Mutating a minibinder against the Cas10/Csm1 GGDEF domain

The target was the GGDEF domain of Cas10/Csm1, the subtype III-A CRISPR single-strand-specific deoxyribonuclease of Mycobacterium tuberculosis.

Target sequence: ARLGVLRLDVDNLGQAFTHGFMEQGNGKFNTISRTAAFSRMLSLFFRQHINYVLARPKLRPITGDDPARPREATIIYSGGDDVFVVGAWDDVIEFGIELRERFHEFTQGKLTVSAGIGMFPDKYPISVMAREVGDLEDAAKSLPGKNGVALFDR

Starting binder sequence: STFNVLLQRFPDEDDPDNSYAILYFFDENGNLMIPFRIPMVREEDLEIAIFIMRRFGLTDEQIEIVLDNPDTLYRIDDDGIRVIQERVRRIR

Computed backbone of the complex, before any changes:
């Protein structure tokens, strides 16, 4: 079995902060409060909700009928805009698809993510995997409209 | 359920190992759901594309049709697979 490695990043995050900043307030007080709320929303997802997606898978394409077992994957780190996950290759692909959907739902359709997923032999160096999956993430961000997944099998 | 699927290949004549394909899924209203960028692999390396299509509910017969007919947009529903549009222009 091959190792799956996922990196994922929020699309257009800088623009999201700018639009939230401009759309809501006319005063300095309102601007600061909205930036803090936006940041807390992202932190809540990437520090808490992501764990439920991993432990309690919900999305099944088309069939939708076997959500019971946790995915065989480990979150190596998950920060406000940077996610790194390692696990069984098929579970990591399914996790990436579901995480993308759950983030879109969580942000009420306002934000999307792009992901890179690589499949590697189990003795492949972790630092090389991290770099190569980062390149896949960049490839996904080059897709029209972003919001997609780039995959590679080593 | 009902969705559309499209495979487009992007060969790299200067470096064939950089060739890739994009597998697009569209919802029943024609809106892009998700694009997957996949290496345009040797025949033995198509397992990623097959896994994804199978995960979306395509049968092995339907998967083969999609793989064999790039640039053709297909509708998948309870009645099977049918052509929506041929020679779809490349999306970049």

All structures and binding outcomes here were computed, reflecting predicted interface quality without experimental support.

1. R55F was predicted to strengthen binding. In the binder's first helix, arginine had formed a salt bridge with target E94. Phenylalanine gave up that charge pairing but stayed against E94 and also reached target L59, R60, P61 and I97. The broader, more hydrophobic contact probably outweighed the loss, and this variant became the parent sequence.

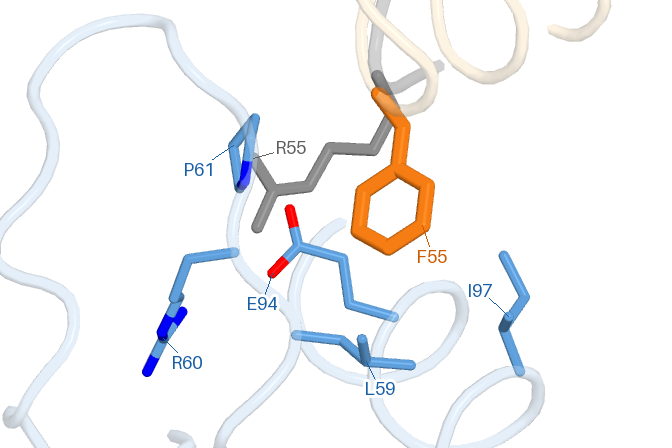
R55F, with the old side chain in gray, the new one in orange, and target L59, R60, P61, E94 and I97 in blue. The close-ups each come from a single predicted structure, whose polar contacts are dashed; the discussion ignores those that don't recur across predictions.

2. F51L+F55R weakened predicted binding. In the same helix, L51 kept target W89 but exchanged D90, I93 and E94 for I62 and T63. Binder R55 recovered its salt bridge and touched target I62, while leaving the patch around L59 and I97. Either mutation could have been responsible, and the parent sequence kept both phenylalanines.

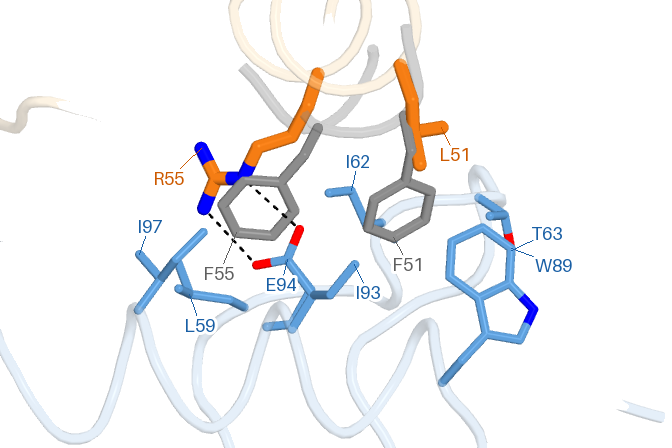
F51L+F55R beside target L59, I62, T63, W89, I93, E94 and I97.

3. M33Q+R37W was predicted to weaken binding greatly. Both positions lay in the binder's third strand, which paired with the target's backbone at V149 and L151. Q33 kept a backbone hydrogen bond to target R100 and added a hydrogen bond to E101. W37 preserved the pairing and arginine's contacts with target A139, L143 and A150. Despite small shifts elsewhere, the contacts did not explain so large a decline.

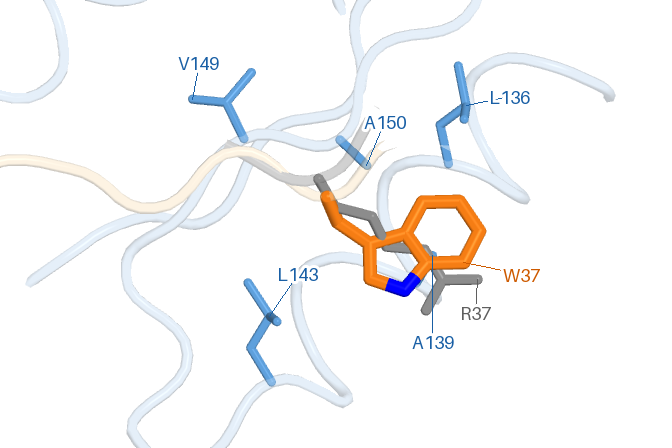
R37W among target L136, A139, L143, V149 and A150.

4. With I38W+I52L, predicted binding weakened sharply. Binder I38, in the third strand, had only grazed target L151, while I52, in the first helix, had rested against it. The variant could not be placed reliably on the target, so its contacts were unknown. A bulky tryptophan or a differently branched leucine may have disturbed the fit between strand and helix.

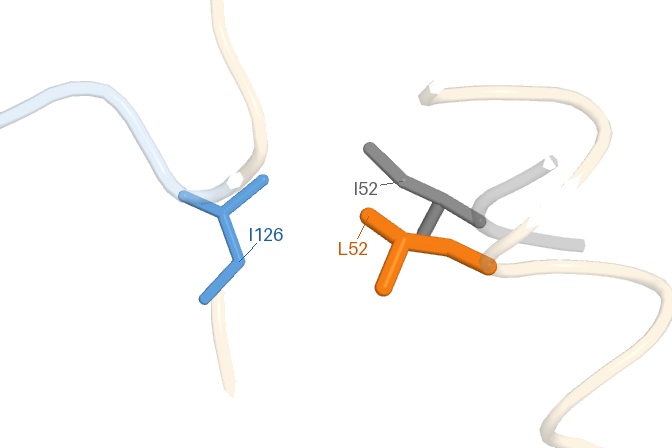
I52L with target I126, the old binder superimposed on the new pose.

5. R37L+F51L was predicted to strengthen binding. Binder L37 kept the strand pairing and lay against target A139, L143 and A150, a nonpolar patch plausibly better suited to leucine than to a charged arginine. Binder L51 held target W89 and gained I62, releasing D90, I93 and E94. Nearby, binder P39 reached target L136. This comparison could not divide the credit, and both mutations entered the parent sequence.

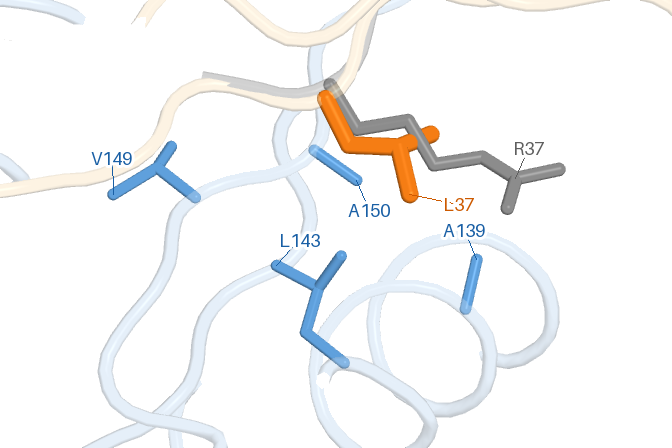
R37L beside target A139, L143, V149 and A150.

6. E43P+F55R strengthened predicted binding. Neither glutamate nor proline at binder position 43 touched the target consistently, although proline can stabilize the start of a helix. R55 left target L59 and P61, kept I62 and I97, and restored the salt bridge to E94. Since phenylalanine had fared better earlier, either the preference at 55 depended on its neighbors or proline supplied the gain. Both mutations were carried forward.

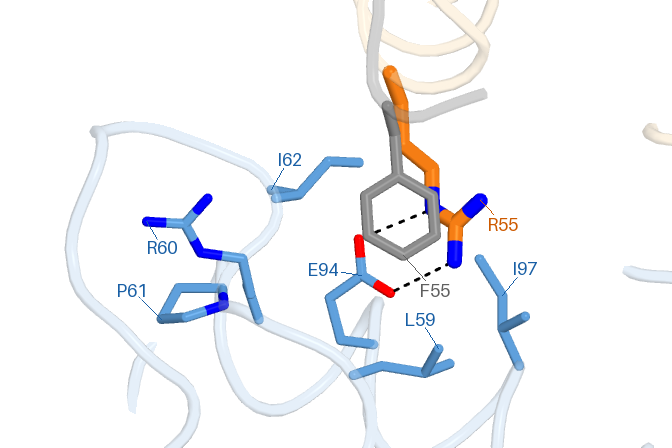
F55R with target L59, R60, P61, I62, E94 and I97.

7. V41F left predicted binding essentially unchanged. In the binder loop following the third strand, valine had only brushed target F152, and phenylalanine made fuller contact. However, binder R42 now sat near the similarly charged target R154, and repulsion may have offset the aromatic contact. The parent sequence retained valine.

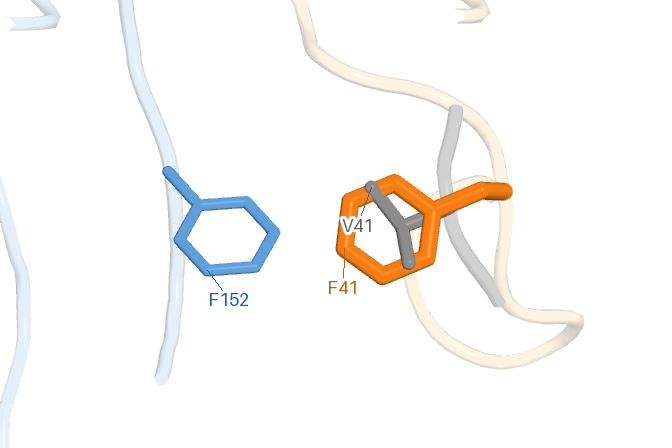
V41F next to target F152.

8. R42M was predicted to weaken binding substantially. From that same binder loop, arginine had donated a hydrogen bond to the backbone of target D153. Methionine, long but lacking a side-chain donor, found no lasting contact, suggesting that the polar tip of arginine anchored the loop.

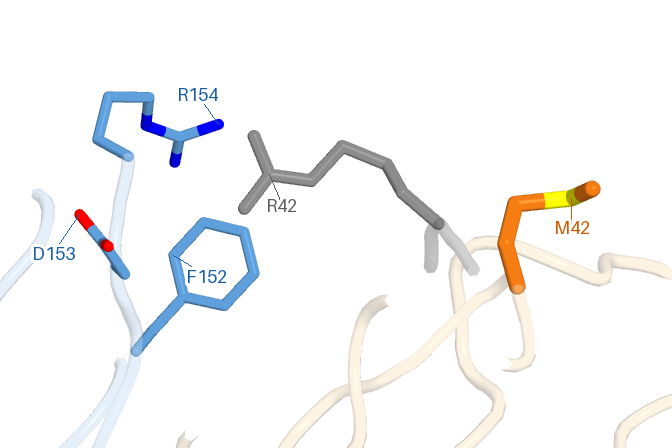
R42M alongside target F152, D153 and R154.

9. L37R weakened predicted binding. Arginine maintained the strand pairing and added a hydrogen bond to target S142, but lost contact with L143. Binder P39 and I52 also parted from target L136 and L151, respectively. Made alone, this reversal supported a contribution from leucine in variant 5, probably through its better fit to the nonpolar patch.

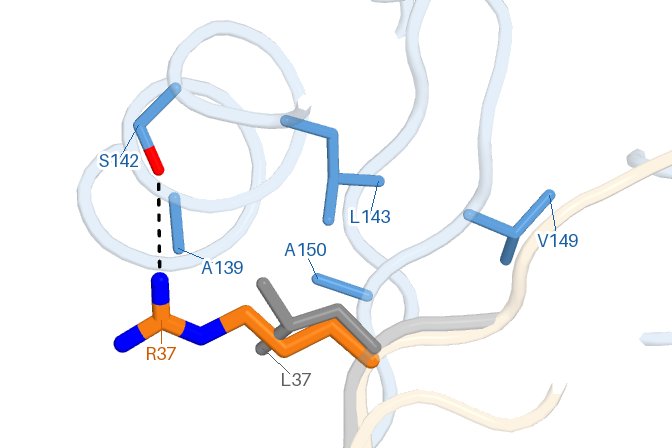
L37R with target A139, S142, L143, V149 and A150.

10. For P35W, the prediction was much weaker binding. In the binder's third strand, proline had nestled against target L143, N147 and G148, with a backbone hydrogen bond to V149. Tryptophan kept these, reached A140 and K146, and hydrogen-bonded to the backbone of K146 and N147. Yet binder I22 and L37 both lost target L143, and L37 also lost A139. The large ring seemed to gain its contacts by displacing its neighbors.

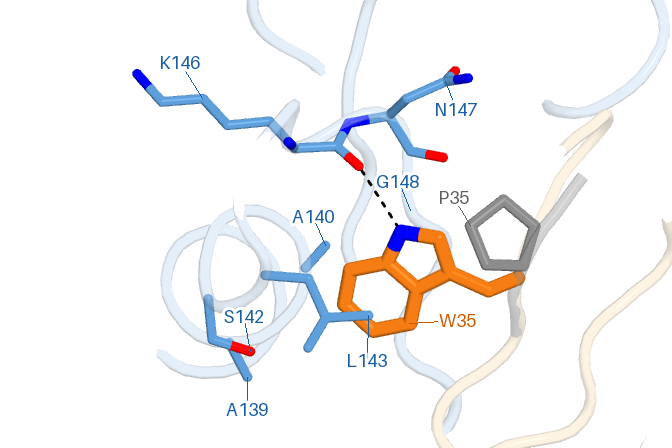
P35W among target A139, A140, L143, K146, N147 and G148.

11. I34G was predicted to weaken binding severely. Isoleucine in the binder's third strand had leaned against target R100, whereas glycine only skimmed R100 and N147. The binder shifted, forming some new contacts while its I22, P35 and L37 lost target L143, N147 and A139, respectively. Replacing a strand-favoring, beta-branched residue with flexible glycine probably loosened this segment.

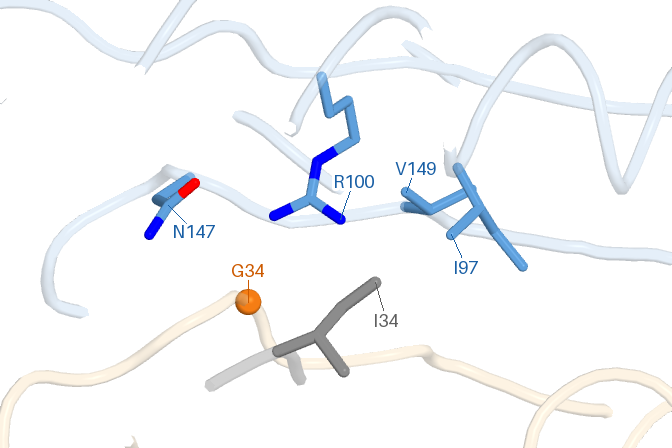
I34G near target I97, R100, N147 and V149.

12. P35Y+R55E greatly weakened predicted binding. No dependable binding arrangement emerged, leaving only the old contacts to interpret. Tyrosine may have crowded the target loop around L143, N147 and G148, where proline had fitted. Glutamate would also have replaced the salt bridge to target E94 with a pairing of like charges. Their separate effects remained unknown.

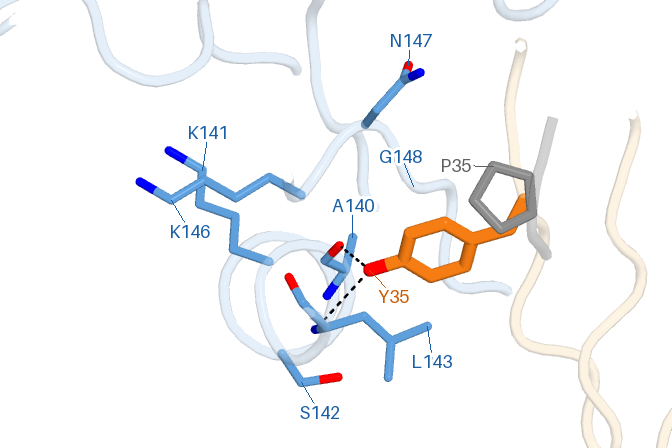
P35Y beside target A140, K141, S142, L143, K146, N147 and G148.

13. With L37V, predicted binding stayed about the same. Valine preserved the strand pairing and contacts with target L143 and A150, but no longer reached A139. A smaller aliphatic side chain apparently sufficed here, and leucine remained in the parent sequence.

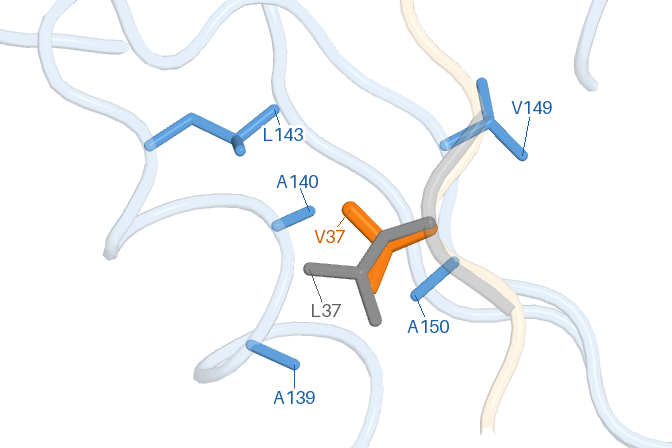
L37V with target A139, A140, L143, V149 and A150.

14. L51F was predicted to weaken binding by a wide margin. Phenylalanine kept target I62 and W89 and added D90 and I93, and other residues of the binder helix gained contacts too. Along the third strand, however, binder P35, L37 and P39 lost target N147, L143 and L136, respectively. In this sequence, the larger ring may have seated the helix at the strand's expense.

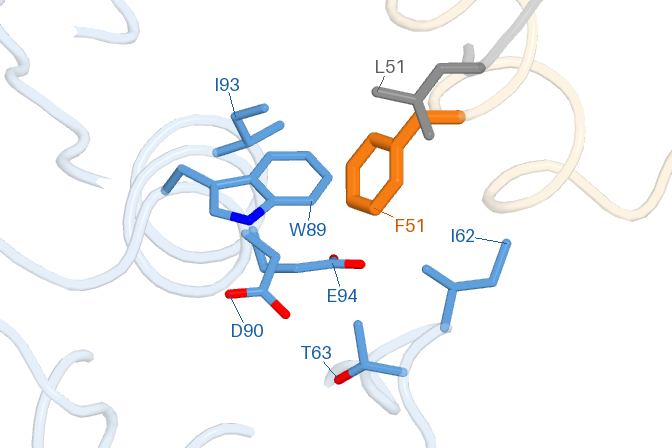
L51F among target I62, T63, W89, D90, I93 and E94.

15. R42N sharply weakened predicted binding. Asparagine can donate hydrogen bonds, but it was probably too short to reach the backbone of target D153, and it made no persistent contact. Binder P39 lost target L136, and binder R55 sat less snugly against target E94. New contacts from the binder's terminal R92 to target S142 and L143 evidently did not compensate.

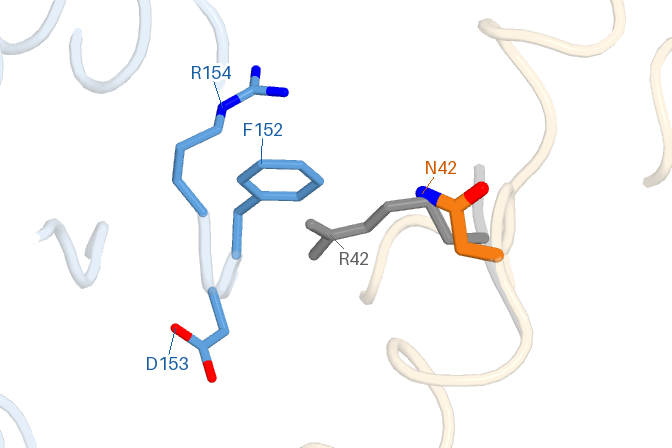
R42N near target F152, D153 and R154.

16. R42G was predicted to weaken binding greatly. Removing the side chain abolished the hydrogen bond to target D153, and binder P39, I52 and R55 lost close packing with target F152, L151 and E94, respectively. Together with methionine and asparagine, glycine suggested that this position needed arginine's combination of reach and a charged, hydrogen-bonding tip.

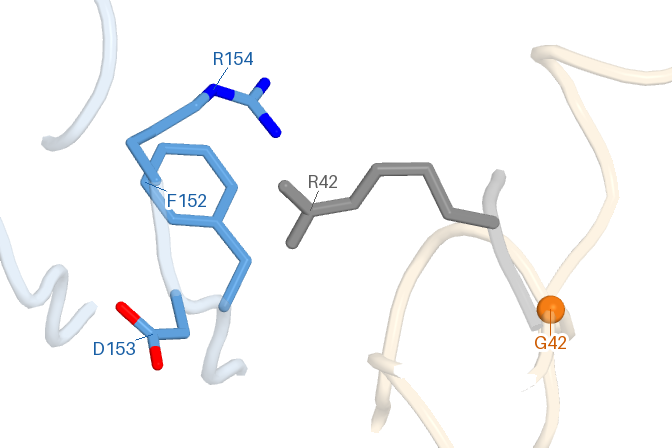
R42G beside target F152, D153 and R154.

17. I34R+R42S led to far weaker predicted binding. The binder's placement was too uncertain to assign new contacts. Arginine at 34 would have brought positive charge toward target R100, where isoleucine had rested, while serine at 42 was probably too short to reach target D153. Either mutation might have been enough to cause the decline.

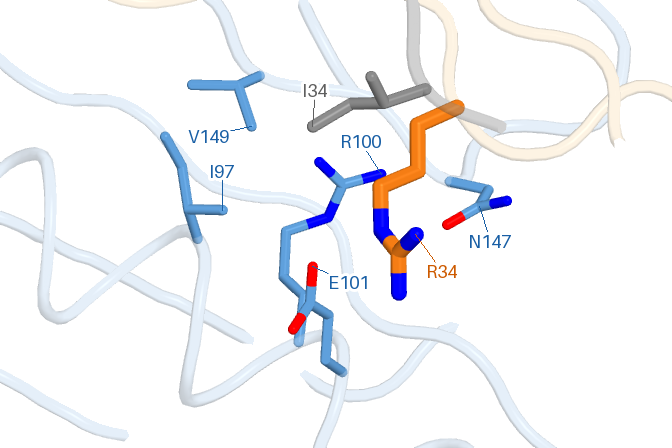
I34R with target I97, R100, E101, N147 and V149.

The best design was variant 6, which carried R37L+E43P+F51L relative to the start, with position 55 back at arginine. Its interface was modelled confidently, and it was predicted to bind far more strongly than the starting binder.

Final binder sequence: STFNVLLQRFPDEDDPDNSYAILYFFDENGNLMIPFLIPMVRPEDLEIAILIMRRFGLTDEQIEIVLDNPDTLYRIDDDGIRVIQERVRRIR

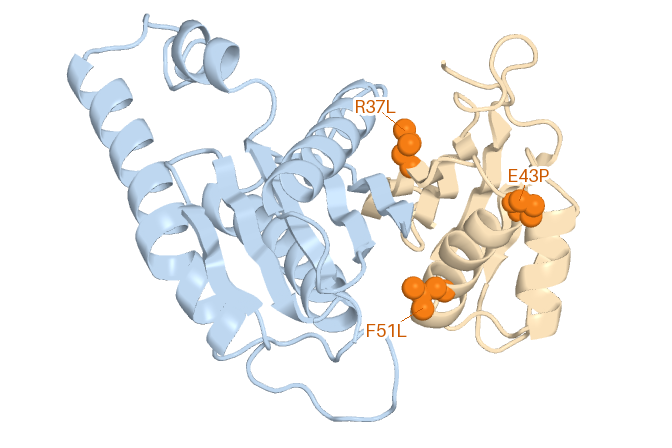
The final complex, with the target in pale blue, the binder in pale orange, and side chains that differ from the start as orange spheres.

The predictions favored a binder strand paired with the target backbone at V149 and L151. Along that strand, they favored a branched hydrophobic residue at 34, compact proline at 35, and leucine or valine at 37. Binder F36, against target I97, V149 and L151, and P39, against target L136 and F152, extended this surface but were never varied. In the following loop, arginine at 42, reaching the backbone of target D153, was preferred to every replacement tried.

In the binder helix, the final sequence favored leucine over phenylalanine at 51, facing target I62 and W89, while binder I48 and I52 covered target L151. Position 55 accepted either phenylalanine on the hydrophobic patch or arginine paired with target E94, and the separate value of binder P43 remained unresolved. The predictions argued against large rings at 35, glycine at 34, arginine at 37 and, less certainly, like charges facing target E94 or R100. Above all, they disfavored extra local contacts that came at the cost of the strand's fit.